# Minibinder mutations at the surface of ISCU

## The target and its site

The target was the iron-sulfur cluster assembly enzyme ISCU, a scaffold on which these clusters are built.

Target sequence: MAALRITGGRAVAALLRPGLMGLADPTAGYHKKVVDHYENPRNVGSLDKSAKNVGTGLVGAPACGDVMKLQVEVDKNGKIIDARFKTFGCGSAIASSSLATEWIKGKTVDEALKIRNTDIAKELCLPPVKLHCSMLAEDAIRAALADYKLKQDPKKEEPEKKAAKA

Starting binder sequence: DEDEKEAMARRFMARMRLDKAGALEWFEEMEEFLDRRARRARDDGDEELAEEIRALRRTIRQFRALFERRFDREAQ

In silico complex, binder last:
């Protein structure tokens, strides 16, 4: 009988996990990577949205009430040299935004466009009910990069056709 | 519920390093953005999307109103 208590190392390790100490923790039940990005979000802040080299993405998910603002600063070589975010939403939404900004820094615009919601969801081990948070983060990246690209091409900055004659 | 909304608002300020004035500015920016997006969706004939965006805008407005009633200097 005493050997059963000693040989149950996996059960003992589970009982000693730090998560049991945070029972009132709003992050209870999330994977450790989500908790880390929620408690220590990377790149919180804003950039000057009027700057030609800054792209701003604003996205929202009506079903859950998440709203993300993600901004990128791109240098003359097309490299993302800064990324900032502010997100109103659940822990998964904040973690997805935080991870997204961390991943796109140092990448070119084309490389950042290859990031998929499934990559974000896998890294954060999001449960199925929270997959929309990773989708929203991908949308935020794409919106920020699309805004940046529009600022670089004068032809794409023409007034809307319906404001002009048909 | 109101207590749950208030806790969410406090966490938002803490995690995003915002005081009350900063949070109000952020919500104002989001409301203006969502208004533009809803109008564009309507103009494009996508009334379903326009209504979804307007619903989200109403939620954001509820939180902005909460911030206006609460967090005087406490959020600093």
């Amino acid at each position: 009988m005493a050997a059963l208590r000693i040989t149950g190392g996996r059960a003992v390790a589970a009982l000693l996990r730090p998560g049991l100490m945070g029972l009132a923790d709003p992050t209870a039940g999330y994977h450790k990577k989500v908790v880390d990005h929620y408690e220590n979000p990377r790149n919180v802040g804003s950039l000057d949205k009027s700057a030609k080299n800054v792209g701003t993405g604003l996205v929202g998910a009506p079903a859950c009430g998440d709203v993300m603002k993600l901004q990128v600063e791109v240098d003359k070589n097309g490299k993302i040299i800064d990324a900032r975010f502010k997100t109103f939403g659940c822990g998964s939404a904040i973690a997805s935004s935080s991870l997204a900004t961390e991943w796109i820094k140092g990448k070119t615009v084309d490389e950042a466009l290859k990031i998929r919601n499934t990559d974000i969801a896998k890294e954060l081990c999001l449960p199925p009910v929270k997959l929309h948070c990773s989708m929203l983060a991908e949308d935020a990246i794409r919106a920020a990069l699309a805004d940046y690209k529009l600022k670089q091409d004068p032809k794409k900055e023409e007034p809307e056709k319906k404001a002009a004659k048909a | 519920d109101e207590d749950e909304k208030e806790a969410m608002a406090r966490r938002f300020m803490a995690r995003m390093r915002l005081d009350k004035a900063g949070a109000l500015e952020w919500f104002e920016e989001m409301e203006e953005f969502l208004d533009r997006r809803a109008r564009r969706a309507r103009d494009d004939g996508d009334e379903e999307l326009a209504e979804e965006i307007r619903a989200l805008r109403r939620t954001i407005r509820q939180f902005r109103a909460l911030f206006e009633r609460r967090f005087d200097r406490e959020a600093q």

The site centered on target strands bearing hydrophobic L58, V67 and F88 and basic K69 and K86. Helical Y38 and I94 and loop residues V44, K49 and P62 bordered it. The binder had three helices and served as the first lead. Nothing was assayed: all structures and effects on binding were model predictions.

## Helices 1 and 2 against the target strands

In trial 1, M16L with F33Y likely made the binder far looser than the current lead. Binder M16, in helix 1, had nestled among target V44, F85, K86, T87 and I94, while F33, in helix 2, lay on target L58. The variant could not be placed reliably. Branched leucine may have fitted less well than flexible methionine, but the tyrosine could equally have been responsible.

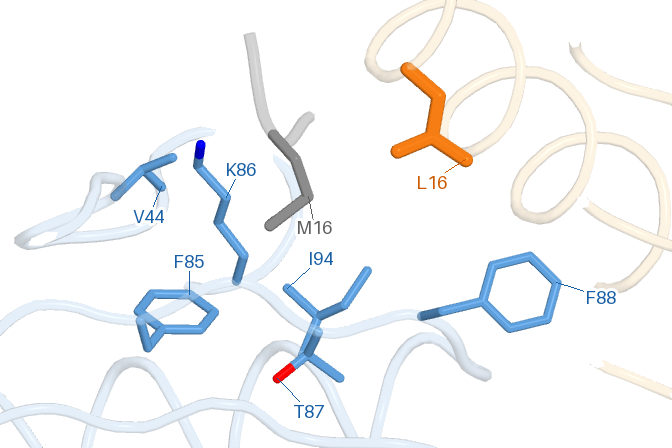
M16L overlaid on the earlier pose near target V44, F85, K86, T87 and I94, with the old side chain gray, the new one orange and target residues blue. These views use one predicted model apiece and draw its polar contacts as dashes; a bond that most other predictions lack is treated as absent in the text.

Following M30F and T59K in trial 2, the binder was predicted to bind more strongly. In helix 2, F30 kept the methionine's contacts with target L58, V67 and K69 and added M68, and neighboring E29 now reached target L58. Position 59, in helix 3, made no lasting contact either way. Fuller coverage of the strands by the ring was a plausible explanation, though untested alone. Both mutations entered the current lead.

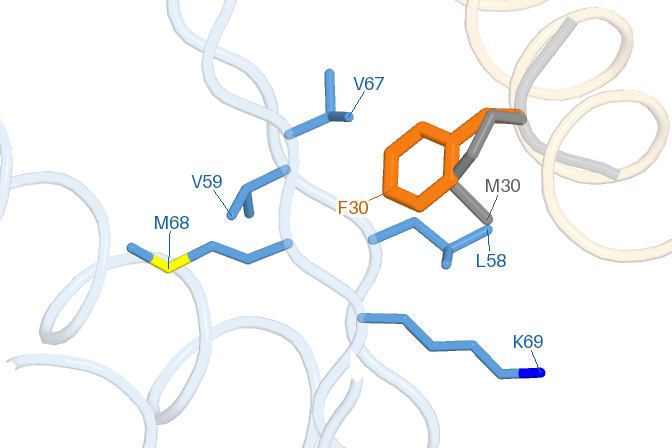
M30F beside target L58, V67, M68 and K69.

In trial 3, the binder with R11L, E29D and F63M was a weaker predicted hit than the current lead. Position 11, in helix 1, exchanged a hydrogen bond to target Y38 for nonpolar contact. D29 retained the salt bridges to target K49 and K69 but, being shorter, lost the packing against L58 and K69. In helix 3, M63 still touched target F88, while binder W26 lost target T87. Any of these losses could have contributed.

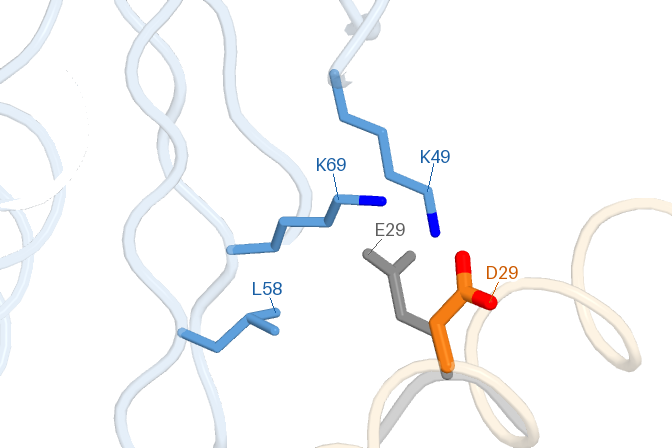
E29D with target K49, L58 and K69.

Carrying L18S, W26E and F30M, the trial 4 binder was probably far weaker than the current lead. Loop residue L18 had rested on target K86, and W26, in helix 2, had spanned target V67, K86, T87 and F88. No dependable pose emerged. Besides undoing M30F, the variant put polar groups in place of two hydrophobic side chains, which presumably stripped the strands of cover.

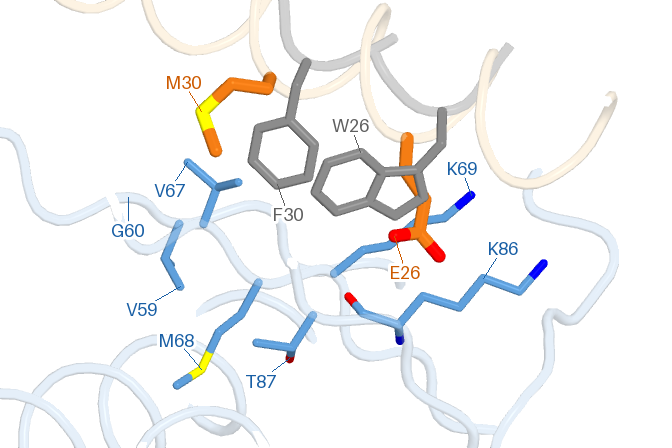
F30M and W26E overlaid on the earlier pose near target V67, M68, K69, K86 and T87.

## Around target F88 and the P62 loop

In trial 5, F12Y, F33Y and E52K together were expected to weaken binding greatly. In helix 1, Y12 replaced packing on target T87 with a hydrogen bond to its backbone, kept F88 and reached I94. Y33 bonded to the backbone of target G60 and added V59 and V67, whereas K52, in helix 3, largely withdrew from target P62. The binder shifted, separating its M8, M16 and W26 from target F88, V44 and V67, respectively. The new hydrogen bonds apparently did not compensate.

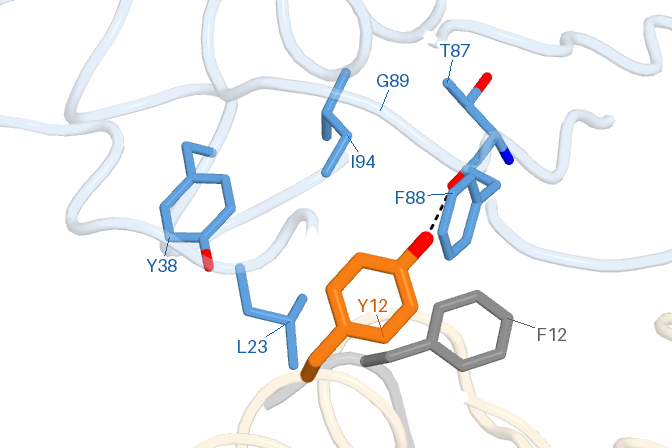
F12Y near target Y38, T87, F88 and I94, with the old binder overlaid on the new pose.

With F12L, F30M and F63M included, the trial 6 binder was predicted to track the current lead closely. L12 and M63 still met target F88, although L12 lost T87. M30 kept target V67 and traded L58, M68 and K69 for F88. As the pose moved, binder W26 left target V67 and F88 for L58 and K69. The surface thus seemed to accept another hydrophobic arrangement, but the lead was unchanged.

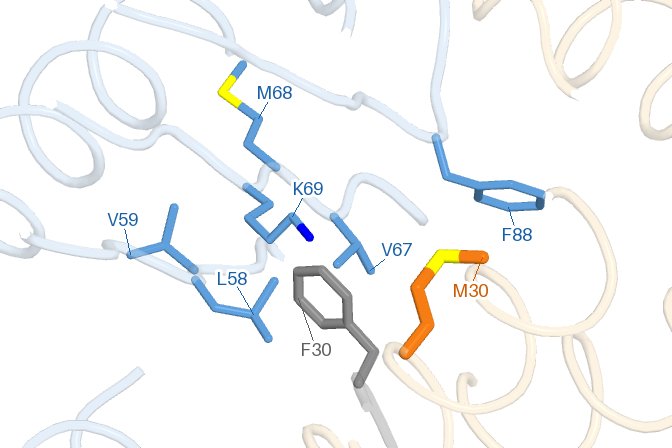
F30M among target L58, V67, M68, K69 and F88.

In trial 7, M8E with I53T likely left the binder much looser than the current lead. M8, in helix 1, had packed against target F88, whereas E8 only grazed Y38. T53, in helix 3, gained contact with target P62. The binder repositioned, with F12 and M16 leaving target T87 and W26 leaving V67. A carboxylate was probably a poor partner for the aromatic patch, although I53T may also have mattered.

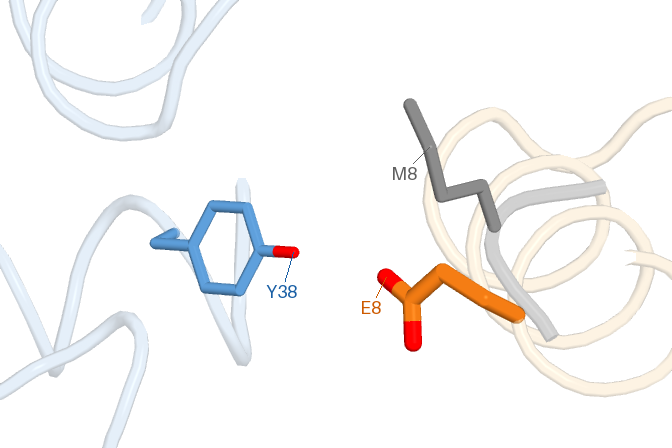
M8E near target Y38, with the old binder overlaid on the new pose.

After M8R, E52I and L56R in trial 8, modelled binding was far weaker. L56, in helix 3, had fitted against target G60, P62, G65 and V67, with E52 alongside on P62. The variant's position was uncertain. A long, charged arginine seemed ill suited to that close-fitting nonpolar spot, and the other arginine replaced a methionine that had covered target F88.

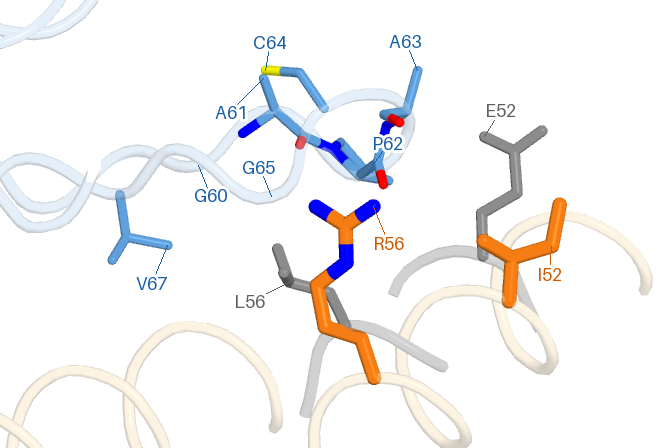
L56R and E52I overlaid on the earlier pose near target G60, P62, G65 and V67.

## The binder loop and the charged rim

In trial 9, the binder with R17W, L18Y and W26E was a much weaker computed hit than the current lead. Loop residues R17 and L18 had touched target V44 and K86, respectively. No credible pose was found, so the larger rings may have crowded the loop or simply failed to offset the lost tryptophan. As in trial 4, W26E placed a charge where a ring had met target V67 and F88.

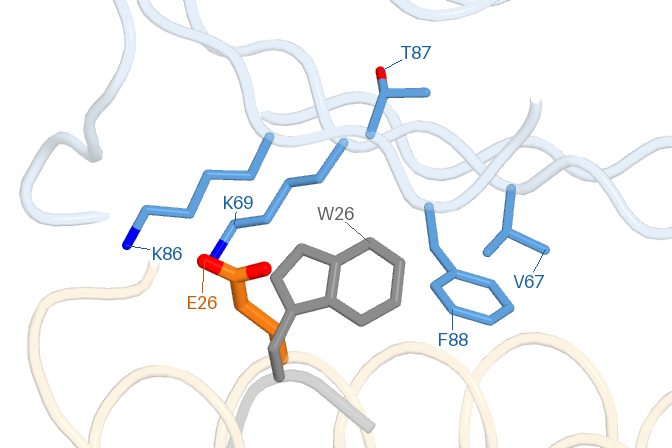
W26E overlaid on the earlier pose near target V67, K86, T87 and F88.

Bearing R11E, E29Q and F30Y, the trial 10 binder was probably far weaker than the current lead. R11 had hydrogen-bonded to target Y38, E29 had paired with target K49 and K69, and F30 had lain on the strands. The variant had no well-defined pose. Neutral glutamine could not form the salt bridges, and the tyrosine hydroxyl may have been hard to bury, but their effects were not separated.

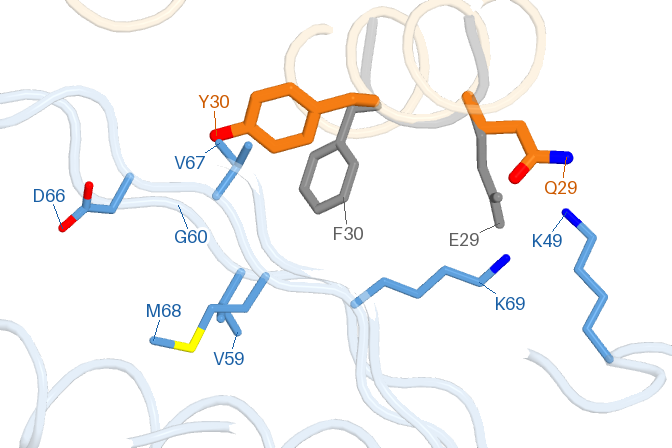
F30Y and E29Q overlaid on the earlier pose near target K49, V67, M68 and K69.

In trial 11, M8E and R73E were expected to reduce binding sharply. E8 lost target F88 and found no stable partner, and position 73, in helix 3, had none before or after. The pose shifted, parting binder R17, W26 and E29 from target V44, V67 and L58, respectively, despite gains elsewhere. Together with trial 7, this pointed toward M8E, although it was never tried alone.

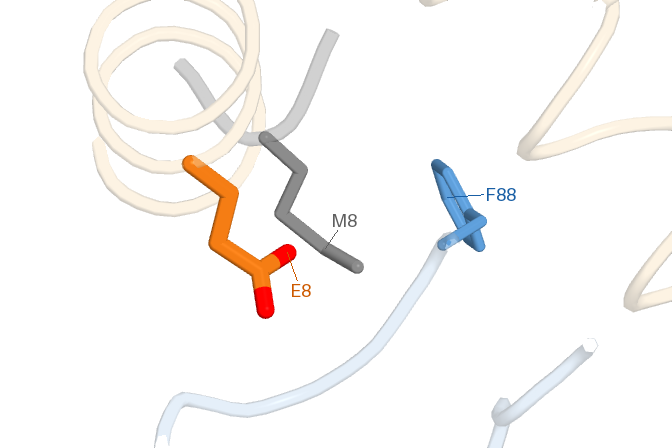
M8E near target F88.

With R15Y, F27I and F63Y present, the trial 12 binder was predicted to underperform the current lead by a wide margin. R15, in helix 1, had lain against target Y38 and E39, while F27, in helix 2, and F63 had both touched target F88. The complex could not be modelled with confidence. Removing a positive charge beside E39 and reshaping the cluster around F88 were both possible causes.

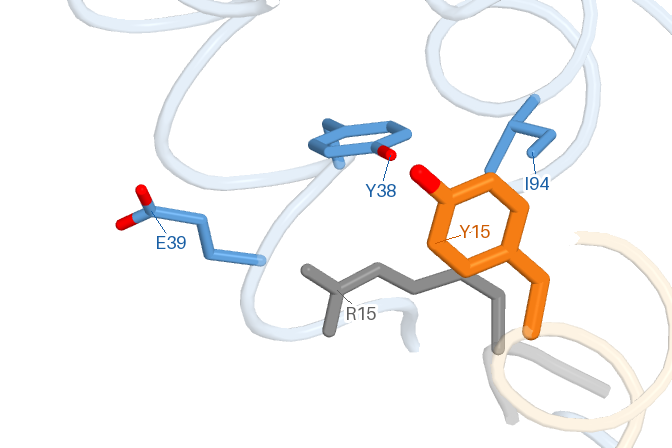
R15Y overlaid on the earlier pose near target Y38, E39 and I94.

## The face of helix 2

In trial 13, R11F with W26Q likely made the binder far looser than the current lead. R11 had bonded to target Y38, and W26 had bridged the V67 and F88 strands. No trustworthy pose remained. Glutamine was uncharged, so losing the ring may have mattered more than adding charge in the W26E variants, although R11F confounded the comparison.

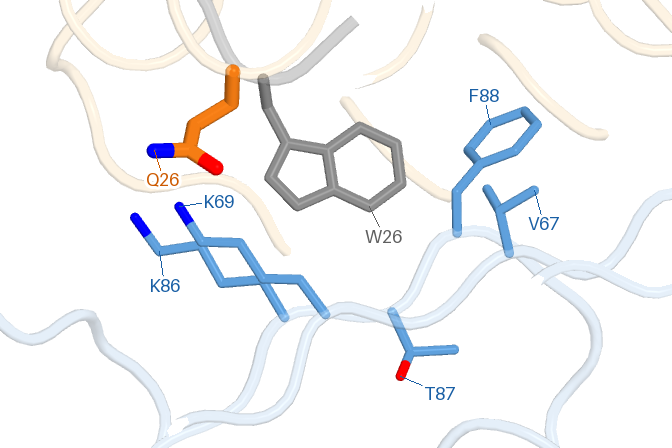
W26Q overlaid on the earlier pose near target V67, K86, T87 and F88.

Following F27A and E29A in trial 14, the binder was predicted to bind much more weakly. Alanine removed both the ring that met target F88 and the carboxylate that paired with target K49 and K69. The binder's placement was unresolved, consistent with at least one of these interactions being important.

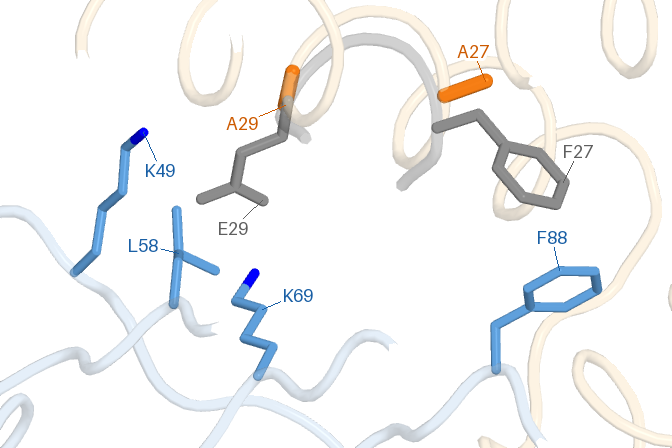
E29A and F27A overlaid on the earlier pose near target K49, L58, K69 and F88.

In trial 15, the binder with E29Q and F33Y was a far weaker predicted hit than the current lead. The mutations neutralized the partner of target K49 and K69 and added a hydroxyl to the ring on target L58, and no reliable pose resulted. Each had appeared in other unfavorable combinations, so neither could be singled out.

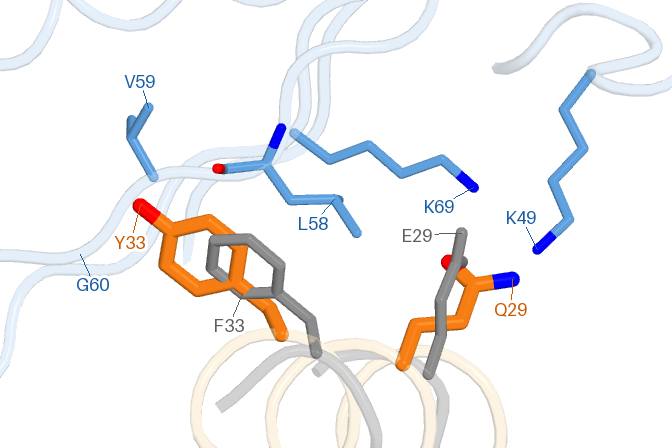
F33Y and E29Q overlaid on the earlier pose near target K49, L58, G60 and K69.

Carrying L18M, W26F and R57L, the trial 16 binder was probably stronger than the current lead. M18 maintained contact with target K86, and F26 kept target V67, K86 and F88 while giving up T87. Position 57, in helix 3, stayed clear of the target. Unlike glutamate or glutamine, phenylalanine preserved a hydrophobic ring at position 26, but the contacts did not explain the gain. All three mutations were retained.

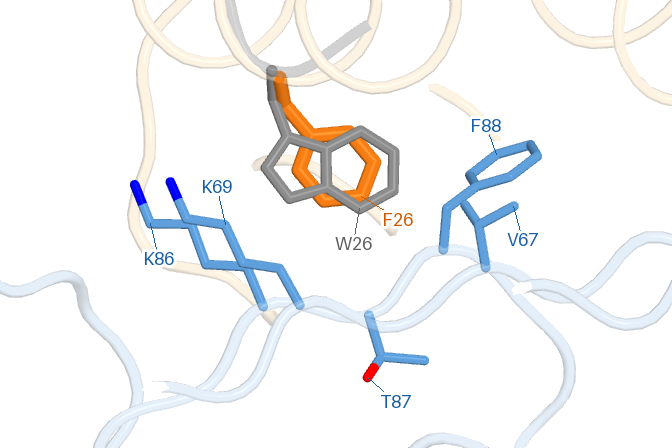
W26F beside target V67, K86, T87 and F88.

## The resulting complex

The best design combined M30F, T59K, L18M, W26F and R57L. It was predicted to bind far better than the starting binder, with a confidently modelled interface.

Final binder sequence: DEDEKEAMARRFMARMRMDKAGALEFFEEFEEFLDRRARRARDDGDEELAEEIRALLRKIRQFRALFERRFDREAQ

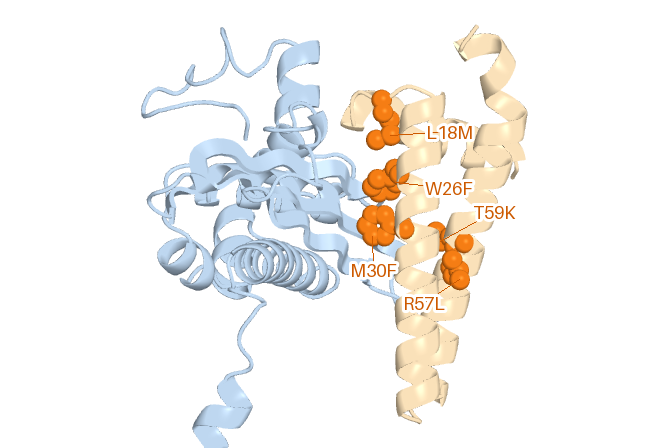
The whole final complex, with the target pale blue, the binder pale orange and side chains that differ from the start as orange spheres.

## What ISCU asks of a binder

The predictions favored continuous hydrophobic cover over target L58, V67 and F88. Binder position 26 suited an aromatic ring, with phenylalanine sufficient. The best design also had phenylalanines at 12, 27, 30, 33 and 63, although leucine at 12 with methionine at 30 and 63 was tolerated. M16 sat between target V44 and I94, M18 on K86, and L56 against the P62 loop. At the rim, the predictions favored glutamate at 29 for target K49 and K69, and the final R15 formed a salt bridge with target E39.

Changes to avoid were charged residues at binder positions 8 and 56, polar replacements at 26, neutralization of 29, and tyrosine in place of the interface phenylalanines. Because mutations were always combined, these preferences remained inferences rather than isolated effects.